# Reading a Binding Site on TusA, One Edit at a Time

A cysteine marks this site. The target is the sulfurtransferase TusA from Psychrobacter, a member of a family of small proteins that pass sulfur along on a conserved cysteine. The binder is a minibinder, a small helical protein of 64 residues.

Target sequence: MINISLANSEHQALAQSHLDTLNSSDLEALEAAAPQLTISALVDGRGMACPMPLLKTKVALRSVQPSESVYILATDPNSKTDLAAFCQQAGLQLVLSTATNESSPDGLEKLDTIFHLIITKTNGN

Starting binder sequence: GFFEELIERILERFSIEELEEFVEEIGNEELRRAFREIEENPDEEEFRRYFKRFIILLLRFLDQ

Predicted starting complex, target first:
């Protein structure tokens, strides 16, 4: 079960709308890795060059309680590598790392890729 | 390593204005004070050294 516990209702809706874009395979993997997931921070790093999404994630983690999670959105592909390396360095659990593609209107030659990462703050359970 | 590479990437990617906005988002008075001391330095060649020192302080703050 995914529980989104964000104080800002716009952030709550944004997080939910992006979770709804994940395919069933990613959702099944997420449930297997984190059967009771509580997202207590959202980092909207779309349109930001790395390493800004990583820096914002570090800020968010200061306010996240142990066993709670941060949901990160990014569009710079290097952010996926940054955040994975950060989790390994910091002993954090990376429970989701996947990408979704938004369809572009005709006349655009590139699809937007959104990277979705969920990091759980562990305490040595 | 990871920390040293991150410092250099921040130096390459961010303007002082972008970092100022980030420092304001954090809202920590110690960081604001450290940032103002860097802005008050008039020497352009020394600016990069003080900017790097600030980034190190910022990253250490975030890791606490």
């Amino acid at each position: 079960m995914i529980n989104i516990s964000l104080a800002n209702s716009e952030h709550q809706a944004l997080a939910q709308s992006h979770l709804d874009t994940l395919n069933s395979s990613d959702l099944e993997a997420l449930e297997a890795a984190a059967p009771q997931l509580t997202i207590s921070a959202l980092v909207d790093g779309r349109g930001m060059a790395c390493p800004m999404p990583l820096l914002k994630t570090k800020v968010a983690l200061r306010s996240v309680q142990p066993s709670e999670s941060v949901y990160i959105l990014a569009t710079d592909p290097n952010s996926k590598t940054d955040l994975a390396a950060f989790c390994q360095q910091a002993g954090l659990q990376l429970v989701l790392s996947t990408a979704t593609n938004e369809s572009s209107p005709d006349g655009l030659e590139k699809l937007d890729t959104i990277f979705h990462l969920i990091i759980t703050k562990t305490n040595g359970n | 390593g990871f920390f040293e590479e991150l410092i250099e990437r921040i130096l390459e990617r961010f303007s002082i204005e972008e970092l100022e906005e980030f420092v304001e988002e954090i809202g920590n008075e110690e960081l604001r004070r450290a940032f103002r001391e860097i802005e008050e330095n008039p020497d352009e060649e020394e600016f990069r050294r003080y900017f790097k020192r600030f980034i190190i302080l910022l990253l250490r703050f975030l890791d606490q």

The cysteine is Cys50 of the target, in a loop beside Pro51 and Met52. Next to it runs a helix carrying Leu54, Leu55, Lys56, Lys58, Val59 and Arg62, and another helix offers Asp82, Ala85, Phe86 and Gln89. The surface is therefore mostly greasy, with charges around it. In the starting model, the binder's helix 1 crosses the loop and reaches both helices, while its helices 2 and 4 cover the Lys56 to Arg62 stretch.

Every structure and every change in binding described here was computed, not measured. Each mutant is compared with the parent sequence, meaning the best design so far, and an edit is carried forward only if it improves on that parent.

## Mutant 1: phenylalanine 2 to alanine

This edit is predicted to be severely damaging, and the parent sequence stays as it was. Phe2 sits near the start of helix 1, where its ring lies against the target's Ala85, Phe86 and Gln89. With alanine there, the model no longer settles on a dependable placement, so the new contacts can't be read. A likely reason is size: alanine is too small to fill the space that the ring occupied.

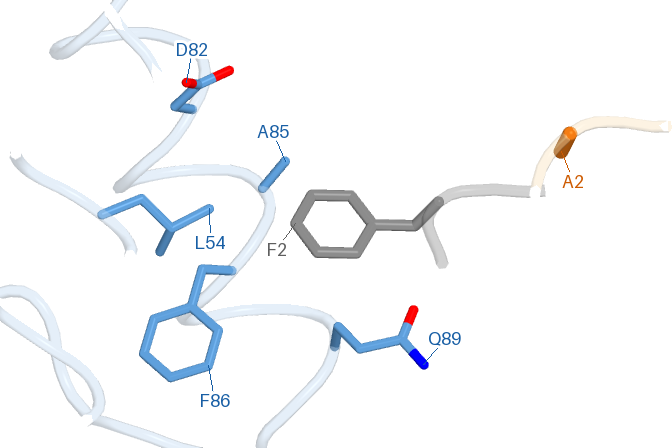
Phenylalanine 2 to alanine, laid onto the earlier design's pose, with the old side chain in gray, the new one in orange and the target's Leu54, Asp82, Ala85, Phe86 and Gln89 in blue. Dashes in these pictures mark polar contacts in a single prediction; the text counts only contacts that most of the models share.

## Mutant 2: arginine 9 to lysine

The mutant scores above the parent, a plain gain, so lysine 9 is carried forward. Arg9, on helix 1, forms a salt bridge with the target's Asp82. Lys9 keeps that salt bridge, as its positive charge allows, and in this model it also rests against Cys50 and Pro51. The added contact with the loop may account for the gain.

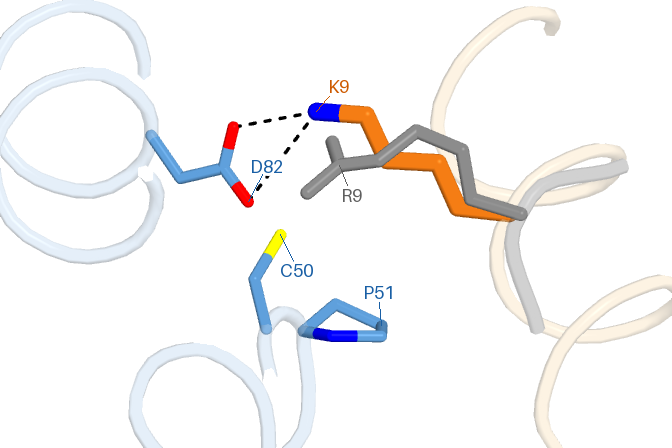
Arginine 9 to lysine, with the target's Cys50, Pro51 and Asp82.

## Mutant 3: leucine 57 to proline

Predicted affinity is far lower, and the edit is dropped. Leu57 lies in helix 4 and has no steady contact with the target, so a lost contact can't be the explanation. Proline is a poor fit inside a helix, and the edit probably disturbs the binder's own fold. The model finds no trustworthy pose for this mutant, which is consistent with that reading.

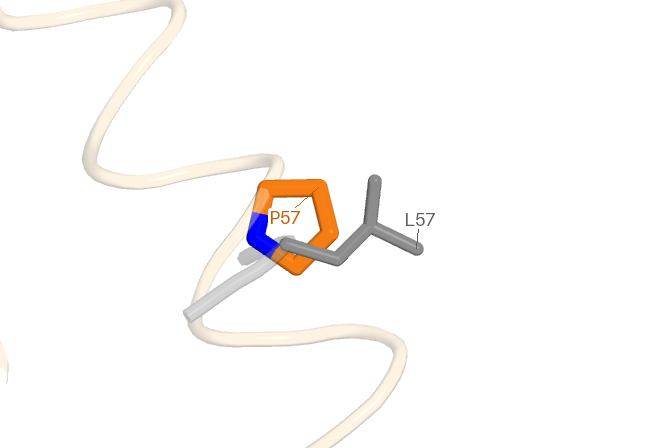
Leucine 57 to proline, a position with no target residue close enough to be drawn.

## Mutant 4: phenylalanine 14 to methionine

Methionine outperforms the parent in silico by a plain margin, and it joins lysine 9 in the parent sequence. Residue 14 sits in the loop after helix 1. Phe14 touches the target's Pro51, Met52 and Leu55, and Met14 touches the same three. Both side chains are large and nonpolar, which fits this greasy patch, but the listed contacts don't show why methionine should be the better of the two.

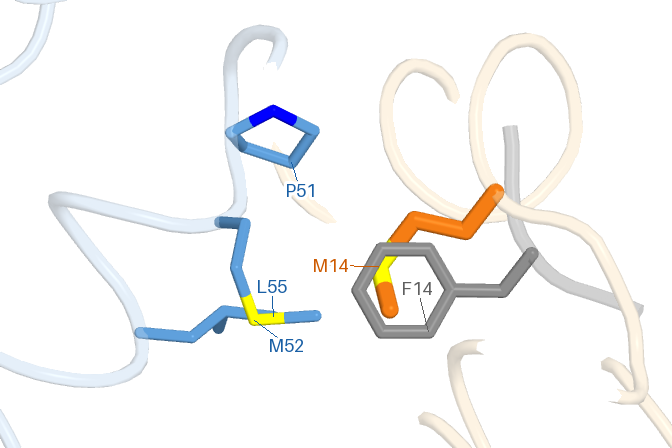
Phenylalanine 14 to methionine, with the target's Pro51, Met52 and Leu55.

## Mutant 5: leucine 6 to threonine

This one is predicted to bind much more weakly, and leucine stays. Leu6, on helix 1, nestles against the target's Pro51 and Leu54. Thr6 makes only marginal contact with those residues and Leu55. Elsewhere, the binder's Phe2 picks up Leu54 and Lys9 picks up Pro51, yet these gains don't rescue the prediction. Threonine is smaller and more polar than leucine, a probable handicap against nonpolar neighbors.

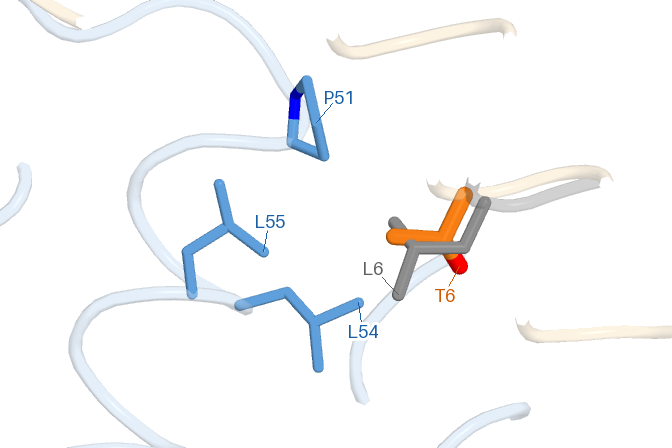
Leucine 6 to threonine, with the target's Pro51, Leu54 and Leu55.

## Mutant 6: phenylalanine 2 to glutamine

Glutamine falls far below the parent, so Phe2 is retained. The ring's contacts with the target's Ala85 and Phe86 disappear, and only a faint touch on Gln89 remains. Glutamine has some length but is polar and lacks a ring, which likely suits Ala85 and Phe86 poorly.

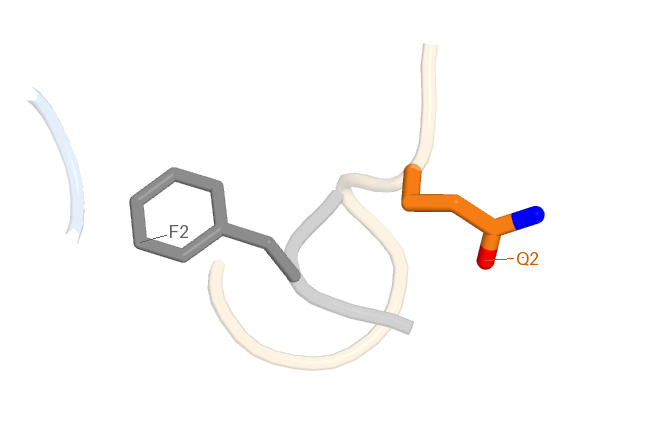
Phenylalanine 2 to glutamine, with the old binder laid onto the new pose and no target residue close enough to be drawn.

## Mutant 7: leucine 6 to phenylalanine

The edit is predicted to be highly damaging, and the parent is unchanged. Here the side chain grows and stays nonpolar, where threonine made it smaller and more polar. The model can't place this mutant reliably, so its contacts say little. One plausible reading is that the space by Pro51 and Leu54, which holds leucine, has no room for a bulky ring.

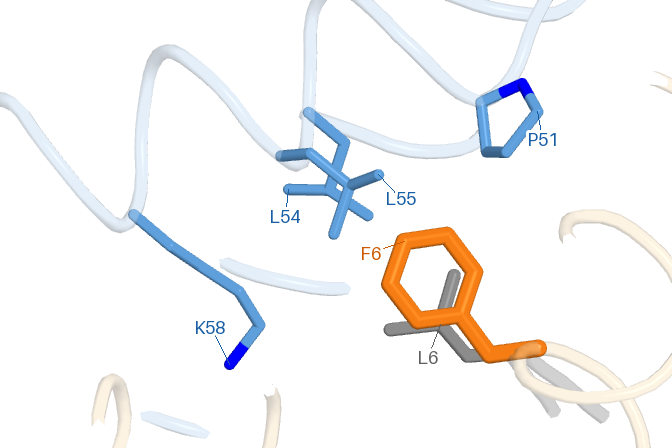
Leucine 6 to phenylalanine, with the target's Pro51, Leu54, Leu55 and Lys58.

## Mutant 8: glutamate 25 to aspartate

This edit is predicted to be tolerated: the mutant scores level with the parent, and glutamate is kept. Glu25, on helix 2, forms a salt bridge with the target's Lys56. Aspartate has the same negative charge on a shorter side chain, and it only grazes Lys56. The salt bridge therefore seems to add little to the prediction, at least while a negative charge remains nearby.

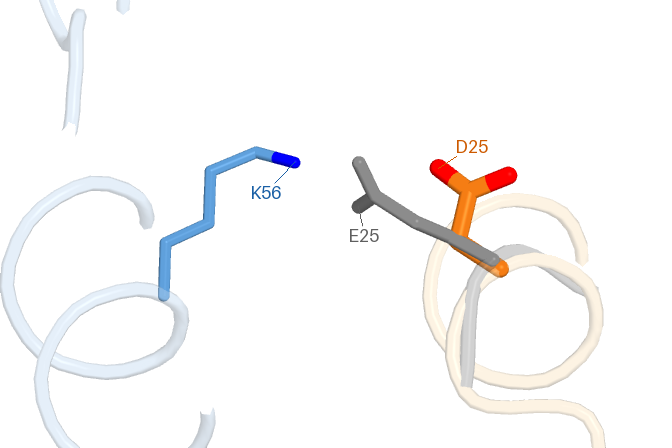
Glutamate 25 to aspartate, with the target's Lys56.

## Mutant 9: phenylalanine 2 to tryptophan

Tryptophan underperforms the parent in silico, though less severely than alanine or glutamine did, and it is not kept. On paper its contacts look richer: Trp2 holds on to the target's Ala85, Phe86 and Gln89 and adds Leu54, while the binder's Lys9 gains Pro51. The contacts don't explain the drop. Tryptophan is bulkier than phenylalanine, and that extra size may carry a cost the contact list doesn't show.

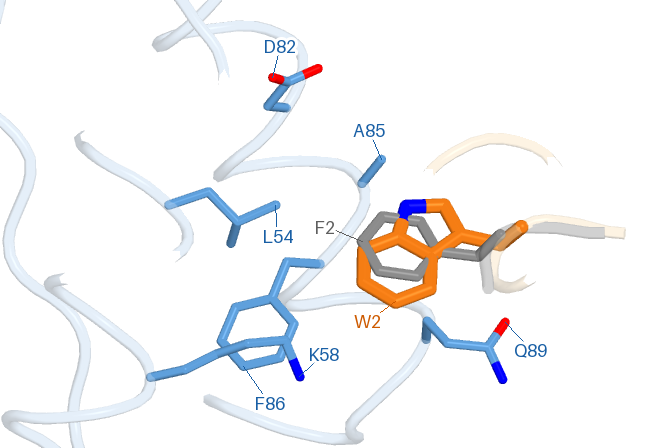
Phenylalanine 2 to tryptophan, with the target's Leu54, Lys58, Asp82, Ala85, Phe86 and Gln89.

## Mutant 10: methionine 14 to valine

Valine leaves predicted affinity essentially unchanged, and methionine stays in the parent. Val14 still meets the target's Pro51 and Met52 but loses Leu55, as might be expected of a shorter side chain. It remains nonpolar, which may be why the loss is absorbed.

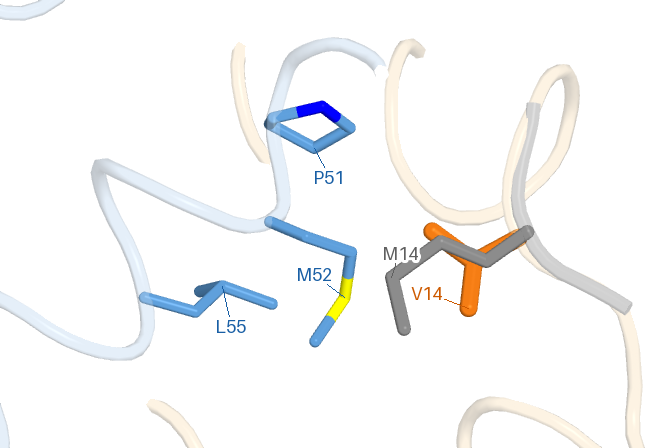
Methionine 14 to valine, with the target's Pro51, Met52 and Leu55.

## Mutant 11: methionine 14 to glutamine

Predicted affinity is lower, a plain loss, and the edit is discarded. Gln14 keeps Met52 of the target but gives up Pro51 and Leu55. Glutamine is similar in length to methionine, so polarity is the likelier culprit: this loop position faces nonpolar target residues.

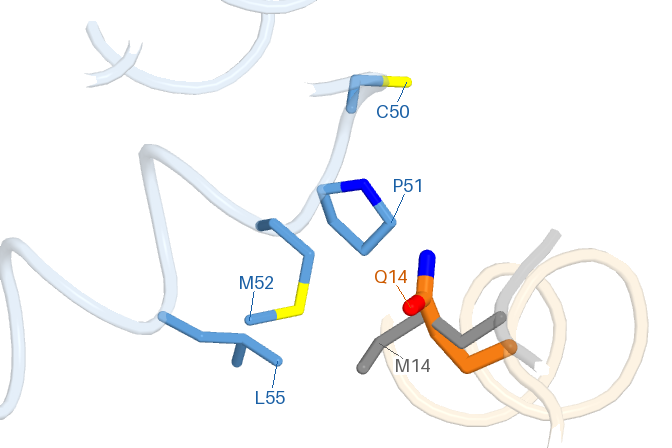
Methionine 14 to glutamine, with the target's Cys50, Pro51, Met52 and Leu55.

## Mutant 12: phenylalanine 2 to isoleucine

Isoleucine is predicted to bind far more weakly, so the parent keeps Phe2. Of the ring's three partners on the target, only Gln89 remains; Ala85 and Phe86 are lost. Being greasy is evidently not enough here. Isoleucine is smaller than phenylalanine and has no aromatic ring, and either difference could matter.

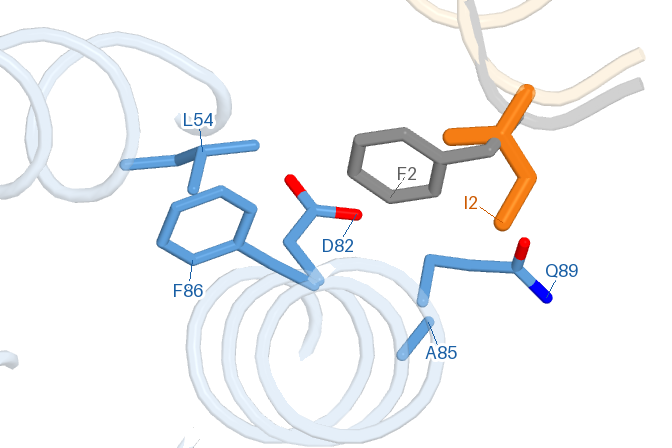
Phenylalanine 2 to isoleucine, with the target's Leu54, Asp82, Ala85, Phe86 and Gln89.

## Mutant 13: leucine 62 to phenylalanine

The mutant scores far below the parent and is set aside. Leu62, on helix 4, rests against the target's Lys58 and Val59. Phe62 keeps Lys58 but exchanges Val59 for Leu55. The rest of the interface shifts too: the binder's Leu6 loses Leu54, Met14 loses Pro51 and Phe22 loses Met52, while Phe3 gains Phe86 and Gln89, and the backbone of Glu25 gains a hydrogen bond to Arg62. The larger ring may force this rearrangement, though the model can't say which loss costs most.

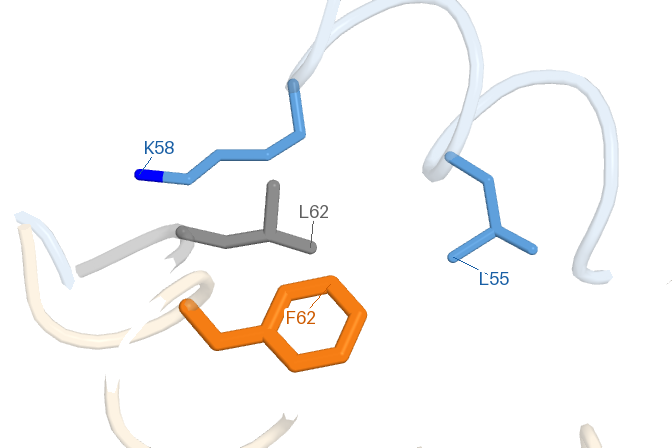
Leucine 62 to phenylalanine, with the old binder laid onto the new pose and the target's Leu55 and Lys58.

## Mutant 14: phenylalanine 2 to leucine

Leucine is predicted to be damaging, though less so than isoleucine, and Phe2 remains. Leu2 retains the target's Ala85 and Gln89 but loses Phe86. The missing contact with that aromatic residue, which the smaller side chain doesn't reach, offers a reasonable explanation.

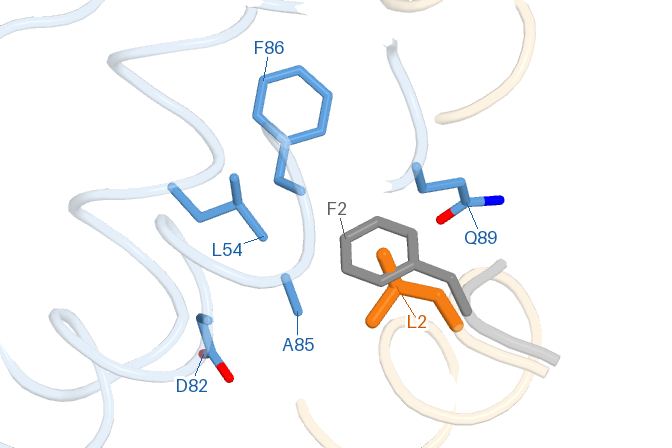
Phenylalanine 2 to leucine, with the target's Leu54, Asp82, Ala85, Phe86 and Gln89.

## Mutant 15: lysine 9 to valine

The prediction hardly moves, and lysine is retained. In the parent model, Lys9 forms its salt bridge with the target's Asp82. Val9 has no charge and can't do so, but it lies against Pro51 instead. Nonpolar contact with the loop may offset the lost salt bridge.

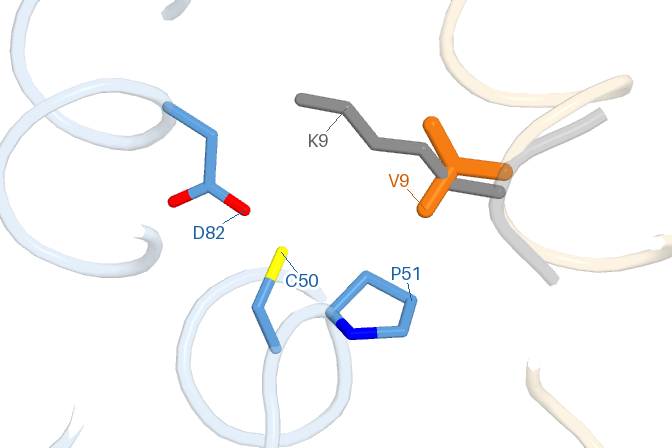
Lysine 9 to valine, with the target's Cys50, Pro51 and Asp82.

## Mutant 16: leucine 59 to glutamate

Glutamate is predicted to bind more weakly, and the parent stands. Leu59, on helix 4, makes only slight contact with the target's Leu55 and Lys58, and Glu59 has no steady contact. Around it, the binder's Phe22 loses Met52 and Lys56, and Phe61 loses its backbone hydrogen bond to Arg62. Phe3 gains Gln89, Leu6 gains Leu55 and Lys9 gains Pro51. Putting a charge in place of a greasy side chain is a likely source of trouble, but the contacts don't settle the cause.

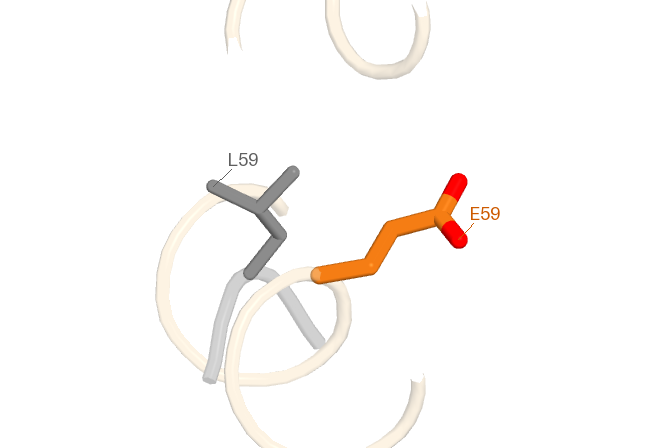
Leucine 59 to glutamate, with the old binder laid onto the new pose and no target residue close enough to be drawn.

## Mutant 17: aspartate 63 to serine

Serine is predicted to be tolerated, about equal to the parent, and aspartate is kept. Asp63, on helix 4, forms a salt bridge with the target's Lys58; uncharged Ser63 has no steady contact. Phe22 and Phe61 lose the same contacts as in the previous mutant, while Phe3 gains Phe86 and Gln89, and Leu6 gains Leu55. Those shared losses therefore don't, by themselves, explain why glutamate 59 did worse.

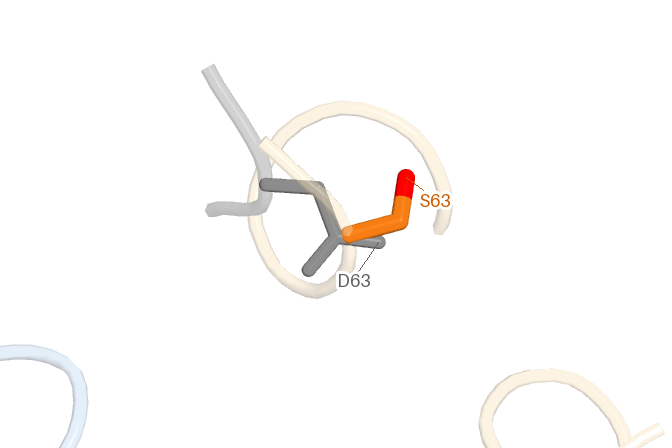
Aspartate 63 to serine, with the old binder laid onto the new pose and no target residue close enough to be drawn.

## The final sequence

The best design overall is the parent sequence with both retained edits, lysine 9 and methionine 14. It is predicted to bind far more tightly than the starting design.

Final binder sequence: GFFEELIEKILERMSIEELEEFVEEIGNEELRRAFREIEENPDEEEFRRYFKRFIILLLRFLDQ

Its modelled interface closely resembles the original. One difference is that Arg13, which still bonds to the backbone of Cys50 through its side chain, now also forms a salt bridge with the target's Asp76. Whether that contributes to the gain is unclear.

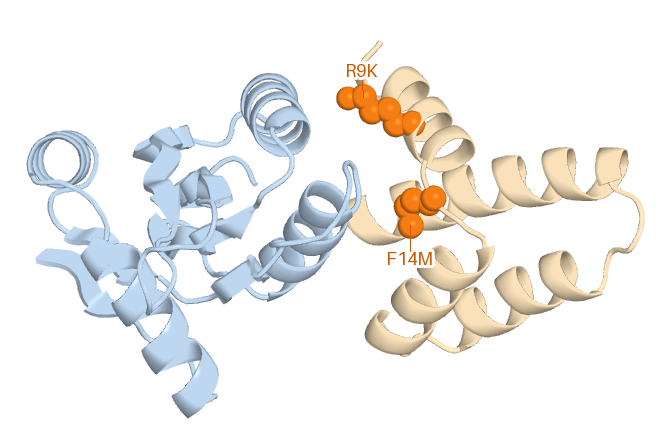
The whole final complex, with the target in pale blue, the binder in pale orange and the side chains that differ from the start as orange spheres.

## What this target wants from a binder

The predictions favor a snug, greasy contact along helix 1. Position 2 calls for phenylalanine against Ala85, Phe86 and Gln89: smaller or polar replacements did worse, and so did the larger tryptophan. Position 6 favors leucine beside Pro51 and Leu54, since both threonine and phenylalanine were strongly disfavored.

At position 14, near Pro51 and Met52, a nonpolar side chain without a ring looks best. Methionine scored above phenylalanine, valine matched methionine, and glutamine fell behind. Position 9 accepts lysine or valine, so the salt bridge with Asp82 appears helpful at most, not essential.

On helix 4, leucine is favored over phenylalanine at 62 and over glutamate at 59, though contacts shifted widely in both mutants. Position 57 should stay free of proline. The salt bridges to Lys56 and Lys58 look dispensable one at a time, as aspartate 25 and serine 63 showed; losing both together was not tried.

Ile10, Arg13, Phe22, Ile26 and Phe61 also touch the target in the final model, but none was edited, so their importance is only suggested. Overall, the predictions favor fitting the greasy surface closely before adding charges, and avoiding polar or oversized side chains where a nonpolar one already fits.